The binder covers a patch of loops, helices and a short strand on a glycosyltransferase family 32 protein from Vibrio metschnikovii. It is a nanobody, with three variable loops (CDR1 to CDR3) on a framework. All structures and outcomes here are computed predictions, untested by experiment.

Target sequence: MNKTIHAIWLGKKMTPLSFACVDDWHKQGYTVRVWTEQDEQIIHWIECCEFAQACFRRGLYAFVTDYLRLKVLQAYGGLYLDTDVTIQKDPFYLFNNCKFSVGYEDNNHLGTAIIYSDSNSIILQALIDFYEIEILSSSLYMGPGIMTEIVINRHWQEKEKVCLYSPDYFYAYQGEALSFHKPENSHLIHWFQHSWKNPRKEVYLKSKHLSLMGRFYVWQKSLFRFKRNK

Starting nanobody: EVQLVESGGGLVQPGGSLRLSCTTSTSIFRILSMGWYRQAPGKQRELVASINSDGSPNYADSMKGRFTISRDNARNTVFLEMNNLTTEDTAVYYCNARIVGRNGLVNIYWGQGTQVTVSS

A model of the two together, with the target as the first chain:
């Protein structure tokens, strides 16, 4: 089993919170790699995926990293973590008997902030294929939606050894202000960051699969919503 | 062993209604959610609706108030009420359950599927 923890940071300097989380992984004794645009392999992978290129040009870095984490895991194996994840218990024994592992972020959807994979997982390949081949003709664009579609709706969890953990293992925190009590089984906590929303940038994500008329319609609709919601 | 028993499919005219039901054979394990997926010929399986153990429903956007999911906790049964059906609703409908095992792993169970055909 590869026990390397991978993180990816694109754009501006790492925030204090993200730096503190990654530093804590080091202090707990894990082998950690943080990937950035300074890594030639990262730039190469962005250039090989039209969706990733389009998101990168638009500053939609969360969506670029949704793709890149899969490429990193295919190349090296191990555990991918978002930089707002903290380690409560050593998680690696949870992955001993599976080639691919994620957790449910709620009762219905798989999360992508925490991904364990062998480099030869066929699910990992199916996810990469979705980003490289299918995504520009699909209405799906959110990482958890794509993960759930591939693993669950297309039954890929039946094709190799997969471990899907209940929400209390990785995603127990749901935004509680003062009342969060960490469950006993929480090995990782994903401390949800505020999601970026920008109506103009969302037009690409929502219209990439449509005809020119459909793209124009979505663009007009976002423009009217932006004026009203200001 | 967990089994999902589906009923309520069939042939219906456009504008008609159907009620699907799905009963699970277990009442002792933690159920994260139960729900319905559908697969039309030549299309991918898609979520229709799901309902969490607390009764909170989740609907695919395309179902826009035509479909209602509900549950009877006493009978471990989930229902899908489908109204104003069109030919585009023709598909095999699959019951689905996500159930947590004692080791924290979520097991996913599917029914055999029930055919819904909307045809004049």
């Amino acid at each position: 089993m590869n026990k390397t923890i991978h993180a990816i940071w694109l754009g501006k300097k790492m925030t204090p919170l993200s730096f503190a989380c990654v530093d804590d992984w080091h202090k707990q004794g894990y082998t950690v790699r943080v990937w950035t645009e300074q890594d030639e392999q990262i730039i190469h992978w962005i250039e090989c995926c039209e969706f990733a290129q389009a998101c990168f040009r638009r500053g939609l870095y969360a969506f670029v990293t949704d793709y890149l984490r899969l490429k990193v895991l295919q190349a090296y194996g191990g555990l991918y973590l978002d930089t707002d994840v903290t380690i409560q218990k050593d998680p690696f024994y949870l992955f001993n008997n599976c080639k691919f592992s994620v957790g449910y972020e709620d009762n219905n959807h798989l999360g992508t902030a925490i991904i364990y994979s062998d480099s030869n997982s066929i699910i990992l390949q199916a996810l990469i294929d979705f980003y490289e081949i299918e995504i520009l003709s699909s209405s799906l664009y959110m990482g958890p939606g794509i993960m759930t579609e591939i693993v669950i709706n297309r039954h890929w969890q039946e094709k190799e050894k997969v471990c899907l953990y209940s929400p209390d293992y990785f995603y127990a925190y749901q935004g509680e202000a003062l009342s969060f009590h960490k469950p006993e089984n929480s090995h990782l906590i994903h401390w949800f960051q505020h999601s970026w929303k920008n109506p103009r940038k969302e037009v690409y994500l929502k219209s990439k699969h449509l005809s020119l008329m459909g793209r124009f319609y979505v663009w007009q609709k976002s423009l009217f919503r932006f004026k009203r919601n200001k | 062993e967990v089994q999902l028993v589906e009923s309520g499919g069939g042939l219906v005219q456009p504008g008609g209604s159907l009620r699907l039901s799905c009963t699970t054979s277990t009442s002792i394990f933690r159920i994260l959610s139960m729900g319905w997926y559908r697969q039309a010929p030549g299309k991918q399986r898609e979520l229709v609706a799901s309902i969490n153990s607390d009764g909170s429903p989740n609907y695919a956007d395309s179902m826009k108030g035509r479909f209602t999911i509900s549950r009877d906790n006493a009978r471990n049964t989930v229902f899908l009420e489908m109204n104003n059906l069109t030919t585009e609703d023709t598909a095999v409908y699959y019951c689905n359950a996500r159930i947590v095992g004692r080791n924290g792993l979520v097991n996913i169970y599917w029914g055999q599927g029930t055919q819904v055909t909307v045809s004049s």

Residues are numbered sequentially along each chain, without an antibody numbering scheme. Each candidate alters the parent sequence, meaning the best nanobody so far.

## Candidate 1

Might the Arg98Gln, Val106Tyr variant be expected to bind more poorly?

Prediction: Yes, far more poorly. In the parent's CDR3, Arg98 hydrogen-bonds to target Tyr104, while Val106 rests against target Tyr104, Leu164 and Ser166. The variant cannot be placed reliably. Tyrosine may be too bulky for valine's space, though neither change is isolated.

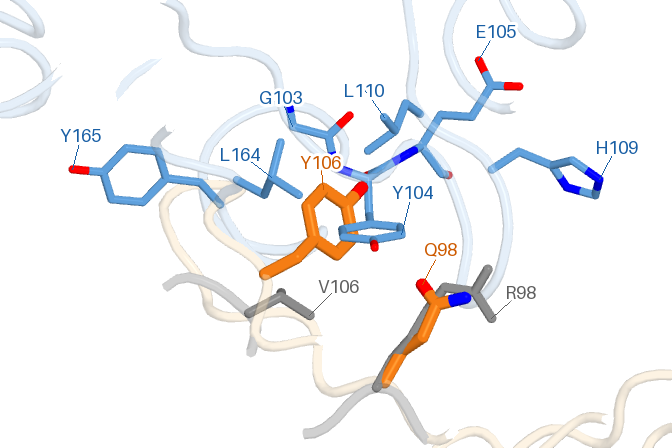
Val106Tyr and Arg98Gln overlaid on the parent's pose near target Tyr104 and Leu164, with old side chains gray, new ones orange and target residues blue. Here and below, any dashes link polar atoms that lie close in one sampled model; the discussion ignores those that don't recur across predictions.

## Candidate 2

Relative to the parent sequence, is the Leu32Ile, Asn52His variant a tighter or looser binder?

Prediction: Much looser. Leu32 in CDR1 lies against target Tyr104, Asn107 and Pro167, and Asn52 in CDR2 also meets target Asn107. No dependable binding arrangement emerges, perhaps because earlier branching or a larger ring fits this loop poorly.

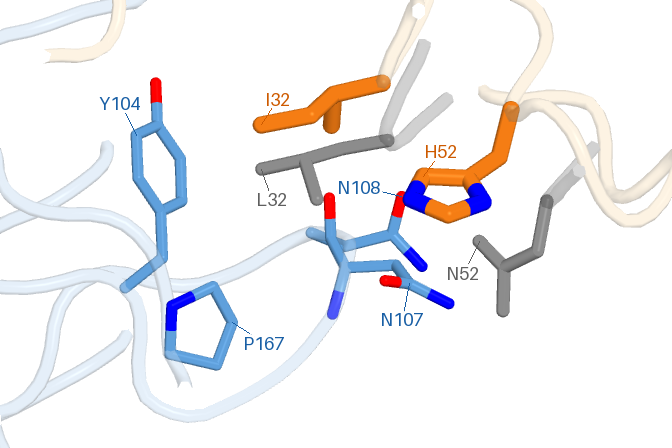
Leu32Ile and Asn52His beside target Tyr104, Asn107, Asn108 and Pro167.

## Candidate 3

Do Pro57Ala and Arg98Asn raise binding?

Prediction: They don't; binding is about flat. Position 57 in CDR2 makes no lasting contact either way. The shorter Asn98 loses the hydrogen bond to target Tyr104 and only grazes it and target Asn107, suggesting that this bond is dispensable here.

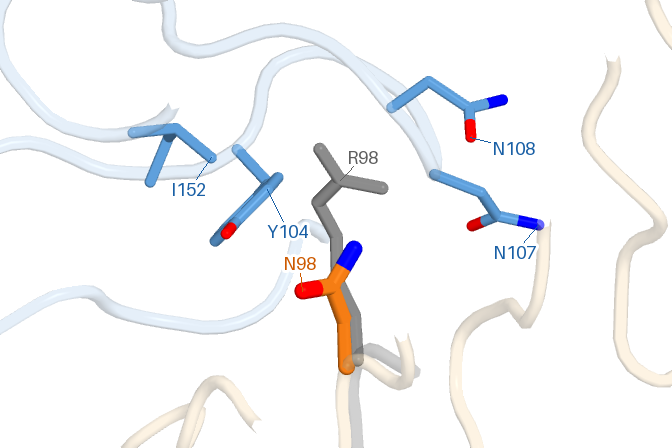
Arg98Asn near target Tyr104 and Asn107.

## Candidate 4

Is it true that Arg98Ala with Asn103Ser would leave binding unaffected?

Prediction: No, binding would drop sharply. Alanine removes the side chain that meets target Tyr104, and serine replaces a CDR3 residue whose backbone bonds to target Tyr169. The variant's placement is uncertain, and either change could be responsible.

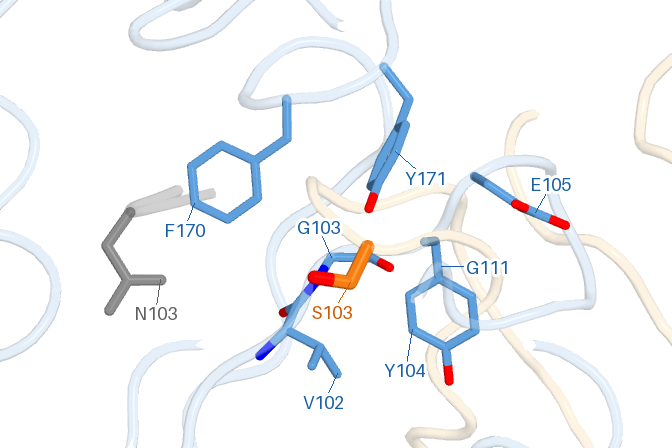
Asn103Ser overlaid on the parent's pose near target Tyr104, Phe170 and Tyr171.

## Candidate 5

Might the Ser56Gly, Arg98Tyr variant bind more poorly?

Prediction: Yes, poorer binding is expected. Position 56 in CDR2 stays free of regular contact. Tyr98 touches target Tyr104 and Ile152 but lacks arginine's hydrogen bond. Binder Leu32 also loses its backbone bond to target Asn107, and binder Ile108 leaves target Gln157, so the large ring may disturb the fit.

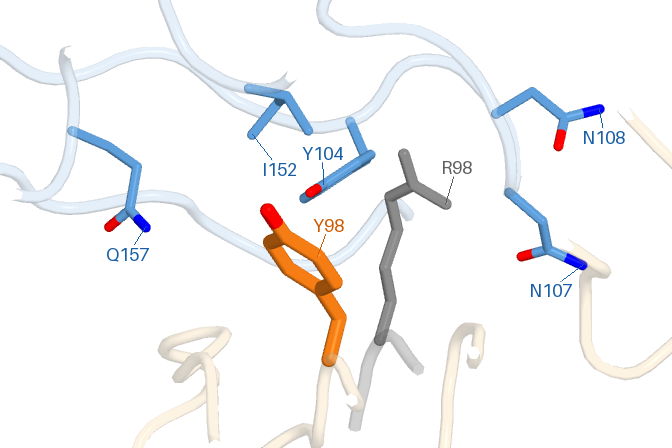
Arg98Tyr among target Tyr104, Ile152 and Gln157.

## Candidate 6

Is the Arg98Gln, Asn107Ser variant tighter or looser than its parent?

Prediction: Tighter, and both changes carry forward. Gln98 keeps the hydrogen bond and packing with target Tyr104 without arginine's charge. Binder position 107, in CDR3, has no persistent contact before or after, and Leu32 loses its backbone bond to target Asn107. These contacts do not explain the gain.

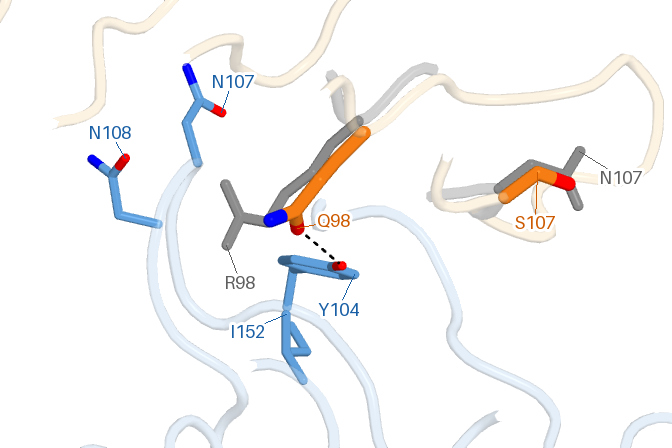
Arg98Gln and Asn107Ser with target Tyr104, Asn107 and Ile152.

## Candidate 7

Do Asn58Glu and Gln98His raise binding?

Prediction: They do, and both join the parent sequence. Asn58 in CDR2 only brushes target Asn108 and His109, whereas the longer Glu58 hydrogen-bonds to His109. His98 still bonds to target Tyr104 and adds packing against target Ile152, as suits a compact polar ring. Either or both may help.

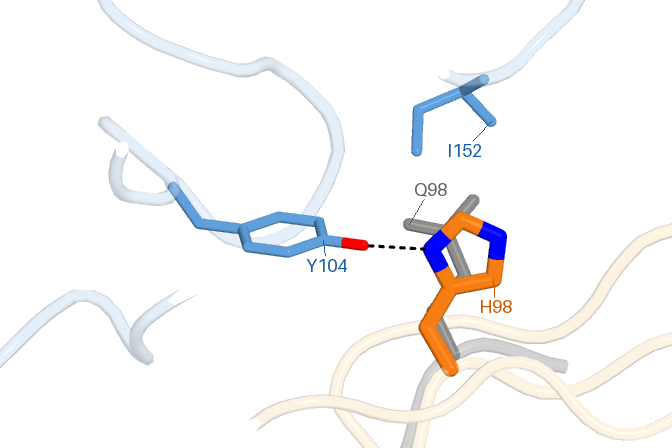
Gln98His beside target Tyr104 and Ile152.

## Candidate 8

Would Gly104Arg leave binding unaffected?

Prediction: No, binding would fall steeply. Gly104 in CDR3 forms a backbone-to-backbone hydrogen bond with target Ser166, and with arginine no convincing complex forms. This close approach probably depends on glycine's small size or backbone freedom.

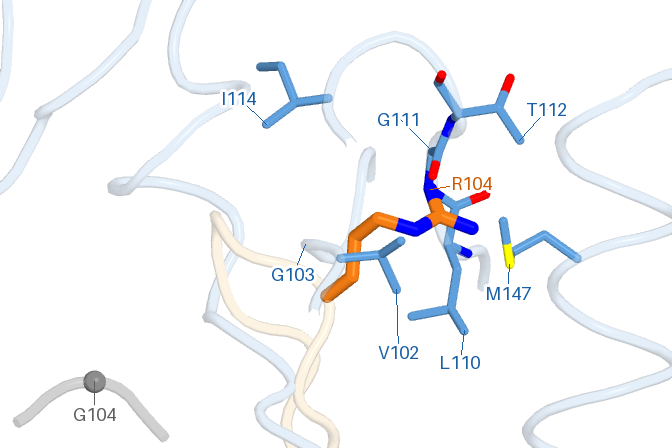
Gly104Arg overlaid on the parent's pose near target Val102, Gly103 and Leu110.

## Candidate 9

Might Val106Met be expected to weaken binding?

Prediction: Yes, weaker binding is expected. Methionine keeps valine's packing on target Tyr104, Leu164 and Ser166 and its backbone bond to Leu164. However, binder Ser53 loses its hydrogen bond to target Asn107, and binder Ile108 leaves target Gln157. The longer side chain may nudge the nanobody out of position.

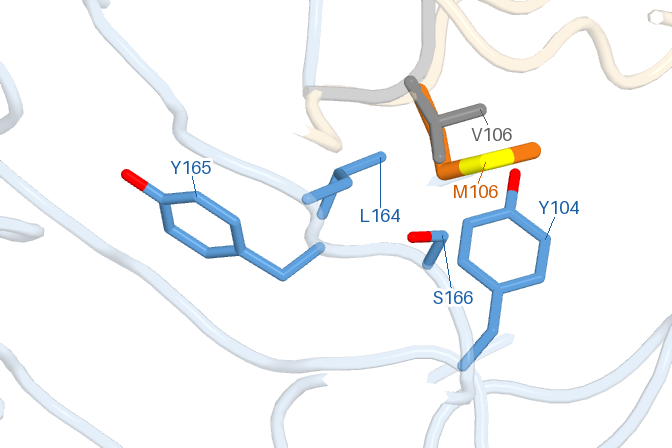
Val106Met against target Tyr104, Leu164 and Ser166.

## Candidate 10

Is the Val106Met, Ile108Met variant a tighter or looser binder than its parent?

Prediction: Far looser. The nanobody shifts, with CDR3 position 108 trading target Ile152 and Gln157 for target Tyr104 and Asn107. Met106 keeps its backbone bond to target Leu164 but stops packing there, and binder Leu32 loses its packing partners. Since Val106Met alone costs less, Ile108Met appears to add harm, perhaps by removing a branched anchor.

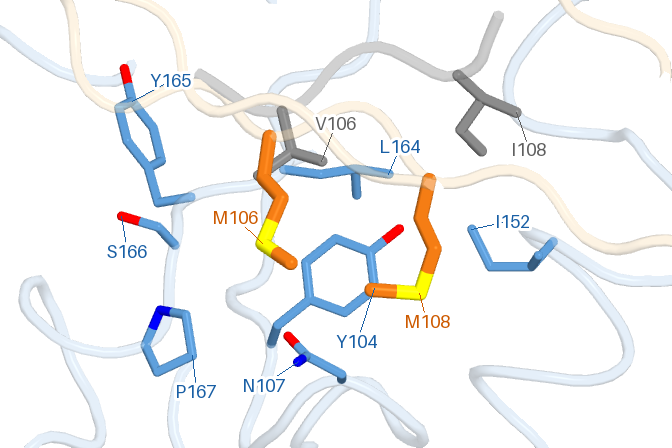
Val106Met and Ile108Met with target Tyr104, Asn107, Ile152 and Leu164.

## Candidate 11

Does Leu105Lys raise binding?

Prediction: It does, and it carries forward. Like leucine, this CDR3 lysine lies against target Cys163 and Tyr165, plausibly using its hydrocarbon stem while its charge stays in water. Elsewhere, framework Arg45 gains a backbone bond to target His155, framework Leu47 meets target Asn153, and binder Glu58 packs against target His109. The benefit may therefore be indirect.

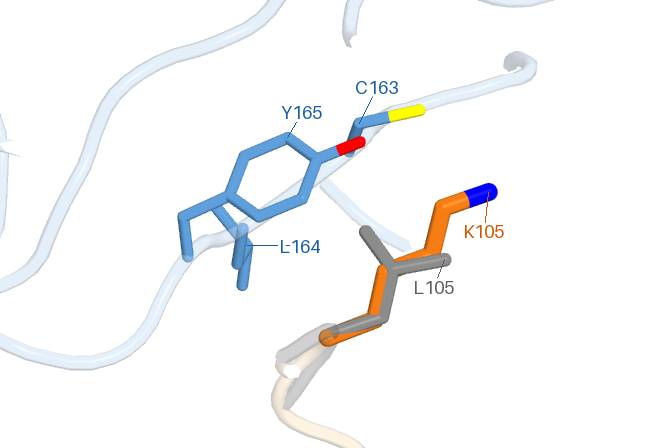
Leu105Lys alongside target Cys163, Leu164 and Tyr165.

## Candidate 12

Is it true that Arg30Lys with His98Gln would leave binding unaffected?

Prediction: No, binding would drop. CDR1 position 30 loses its faint contact with target Asn107, Pro167 and Asp168. Gln98 holds target Tyr104 but no longer reaches target Ile152. Framework contacts rearrange too: Gln44 gains target Arg154, while Tyr37 leaves target His155 and Leu47 leaves target Asn153. No single cause stands out.

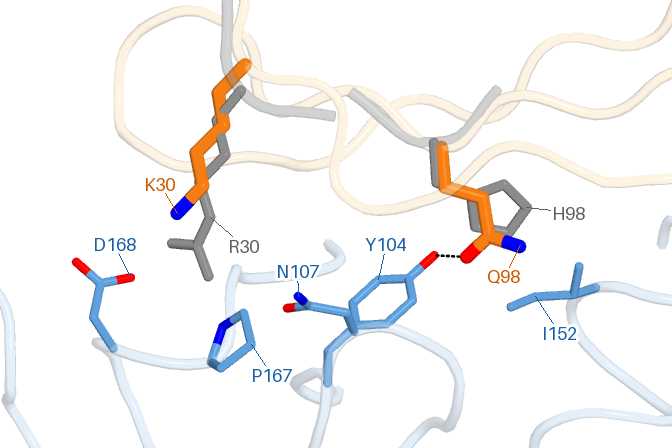
His98Gln and Arg30Lys with target Tyr104, Ile152, Pro167 and Asp168.

## Candidate 13

Might the Glu58Thr, His98Tyr variant bind more poorly?

Prediction: Yes, much more poorly. The parent's Glu58 and His98 hydrogen-bond to target His109 and Tyr104, respectively, and the variant has no trustworthy placement. Threonine may be too short and tyrosine too large, but their effects cannot be separated.

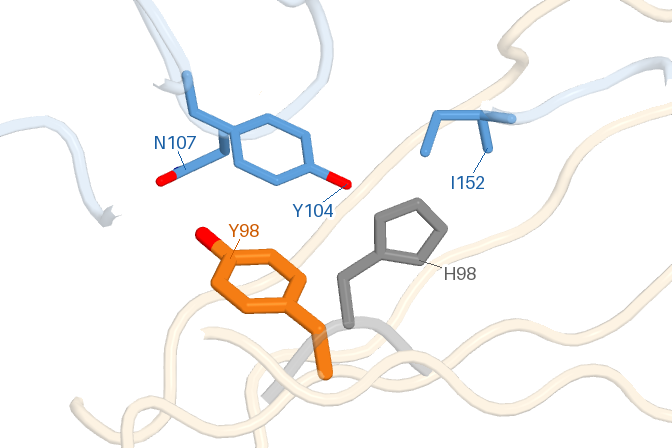
His98Tyr near target Tyr104, Asn107 and Ile152.

## Candidate 14

Relative to the parent sequence, is the Ser33Ala, His98Gln variant tighter or looser?

Prediction: Looser. CDR1 position 33 skims target Asn107 and Asn108 either way. Gln98 again keeps target Tyr104 but misses target Ile152, and binder Arg45 loses its backbone bond to target His155. Alongside candidate 12, this suggests that histidine suits position 98 better, although both comparisons include a second change.

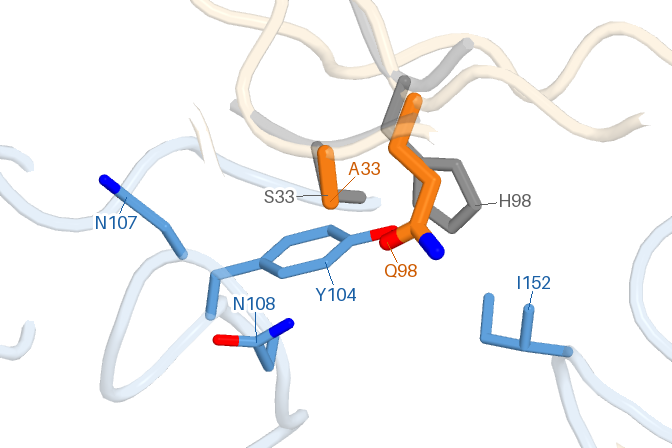
His98Gln and Ser33Ala with target Tyr104, Asn107, Asn108 and Ile152.

## Candidate 15

Do Ser53Gly and Gly104Arg raise binding?

Prediction: They don't; they lower it greatly. Glycine removes the CDR2 hydroxyl available to bond with target Asn107, and arginine occupies the close approach to target Ser166. No reliable complex results. Gly104Arg does this alone, so Ser53Gly's effect is unknown.

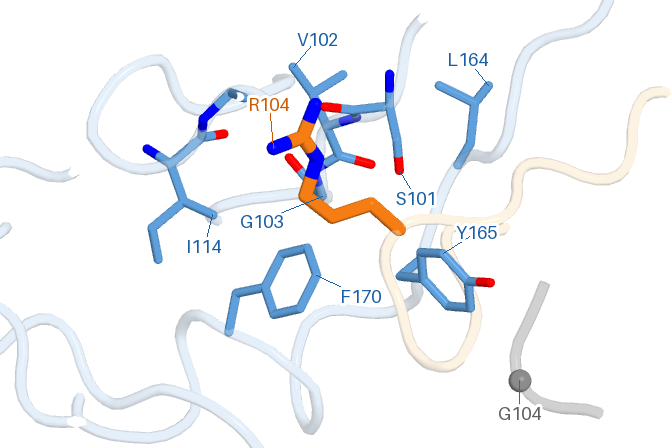
Gly104Arg overlaid on the parent's pose near target Val102, Leu164 and Tyr165.

## Candidate 16

Would Ser53Val with Gly104Arg leave binding unaffected?

Prediction: No, binding would drop heavily. Valine's side chain cannot hydrogen-bond to target Asn107, and the variant's position is again unresolved. Arginine beside target Ser166 could account for the whole loss.

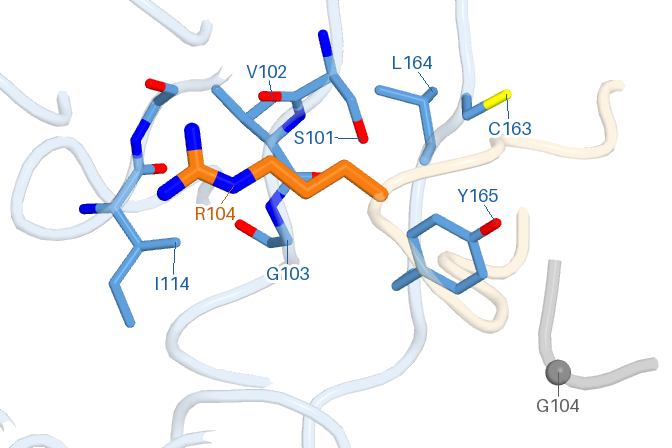
Gly104Arg overlaid on the parent's pose near target Cys163, Leu164 and Tyr165.

## What the predictions favor

Candidate 11 is the best overall, predicted to bind far better than the start. It carries Asn58Glu, Arg98His, Leu105Lys and Asn107Ser.

Final nanobody: EVQLVESGGGLVQPGGSLRLSCTTSTSIFRILSMGWYRQAPGKQRELVASINSDGSPEYADSMKGRFTISRDNARNTVFLEMNNLTTEDTAVYYCNAHIVGRNGKVSIYWGQGTQVTVSS

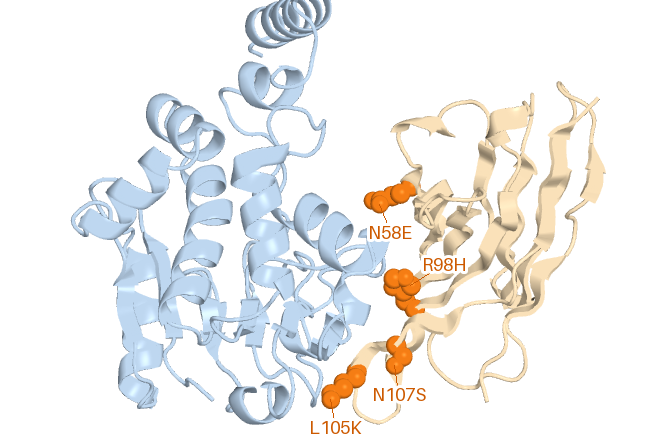
The final complex, with the target pale blue, the binder pale orange and side chains that differ from the start as orange spheres.

The predictions favor a CDR3 whose backbone pairs with target Leu164 and Ser166, using glycine at 104, lysine at 105 and compact, branched side chains at 106 and 108. At binder position 98, histidine's polar ring serves both target Tyr104 and Ile152.

Around this core, the favored design sets Leu32 against target Tyr104, Asn107 and Pro167, with Ser53 bonding to target Asn107 and Glu58 to target His109. Framework Tyr37, Arg45, Leu47 and Trp110 cover target Asn153 and His155.

The clearest changes to avoid are arginine at binder position 104 and methionine at 106, especially together with methionine at 108. Tyrosine at 98 or 106 also looks unfavorable, though it appears only in paired changes.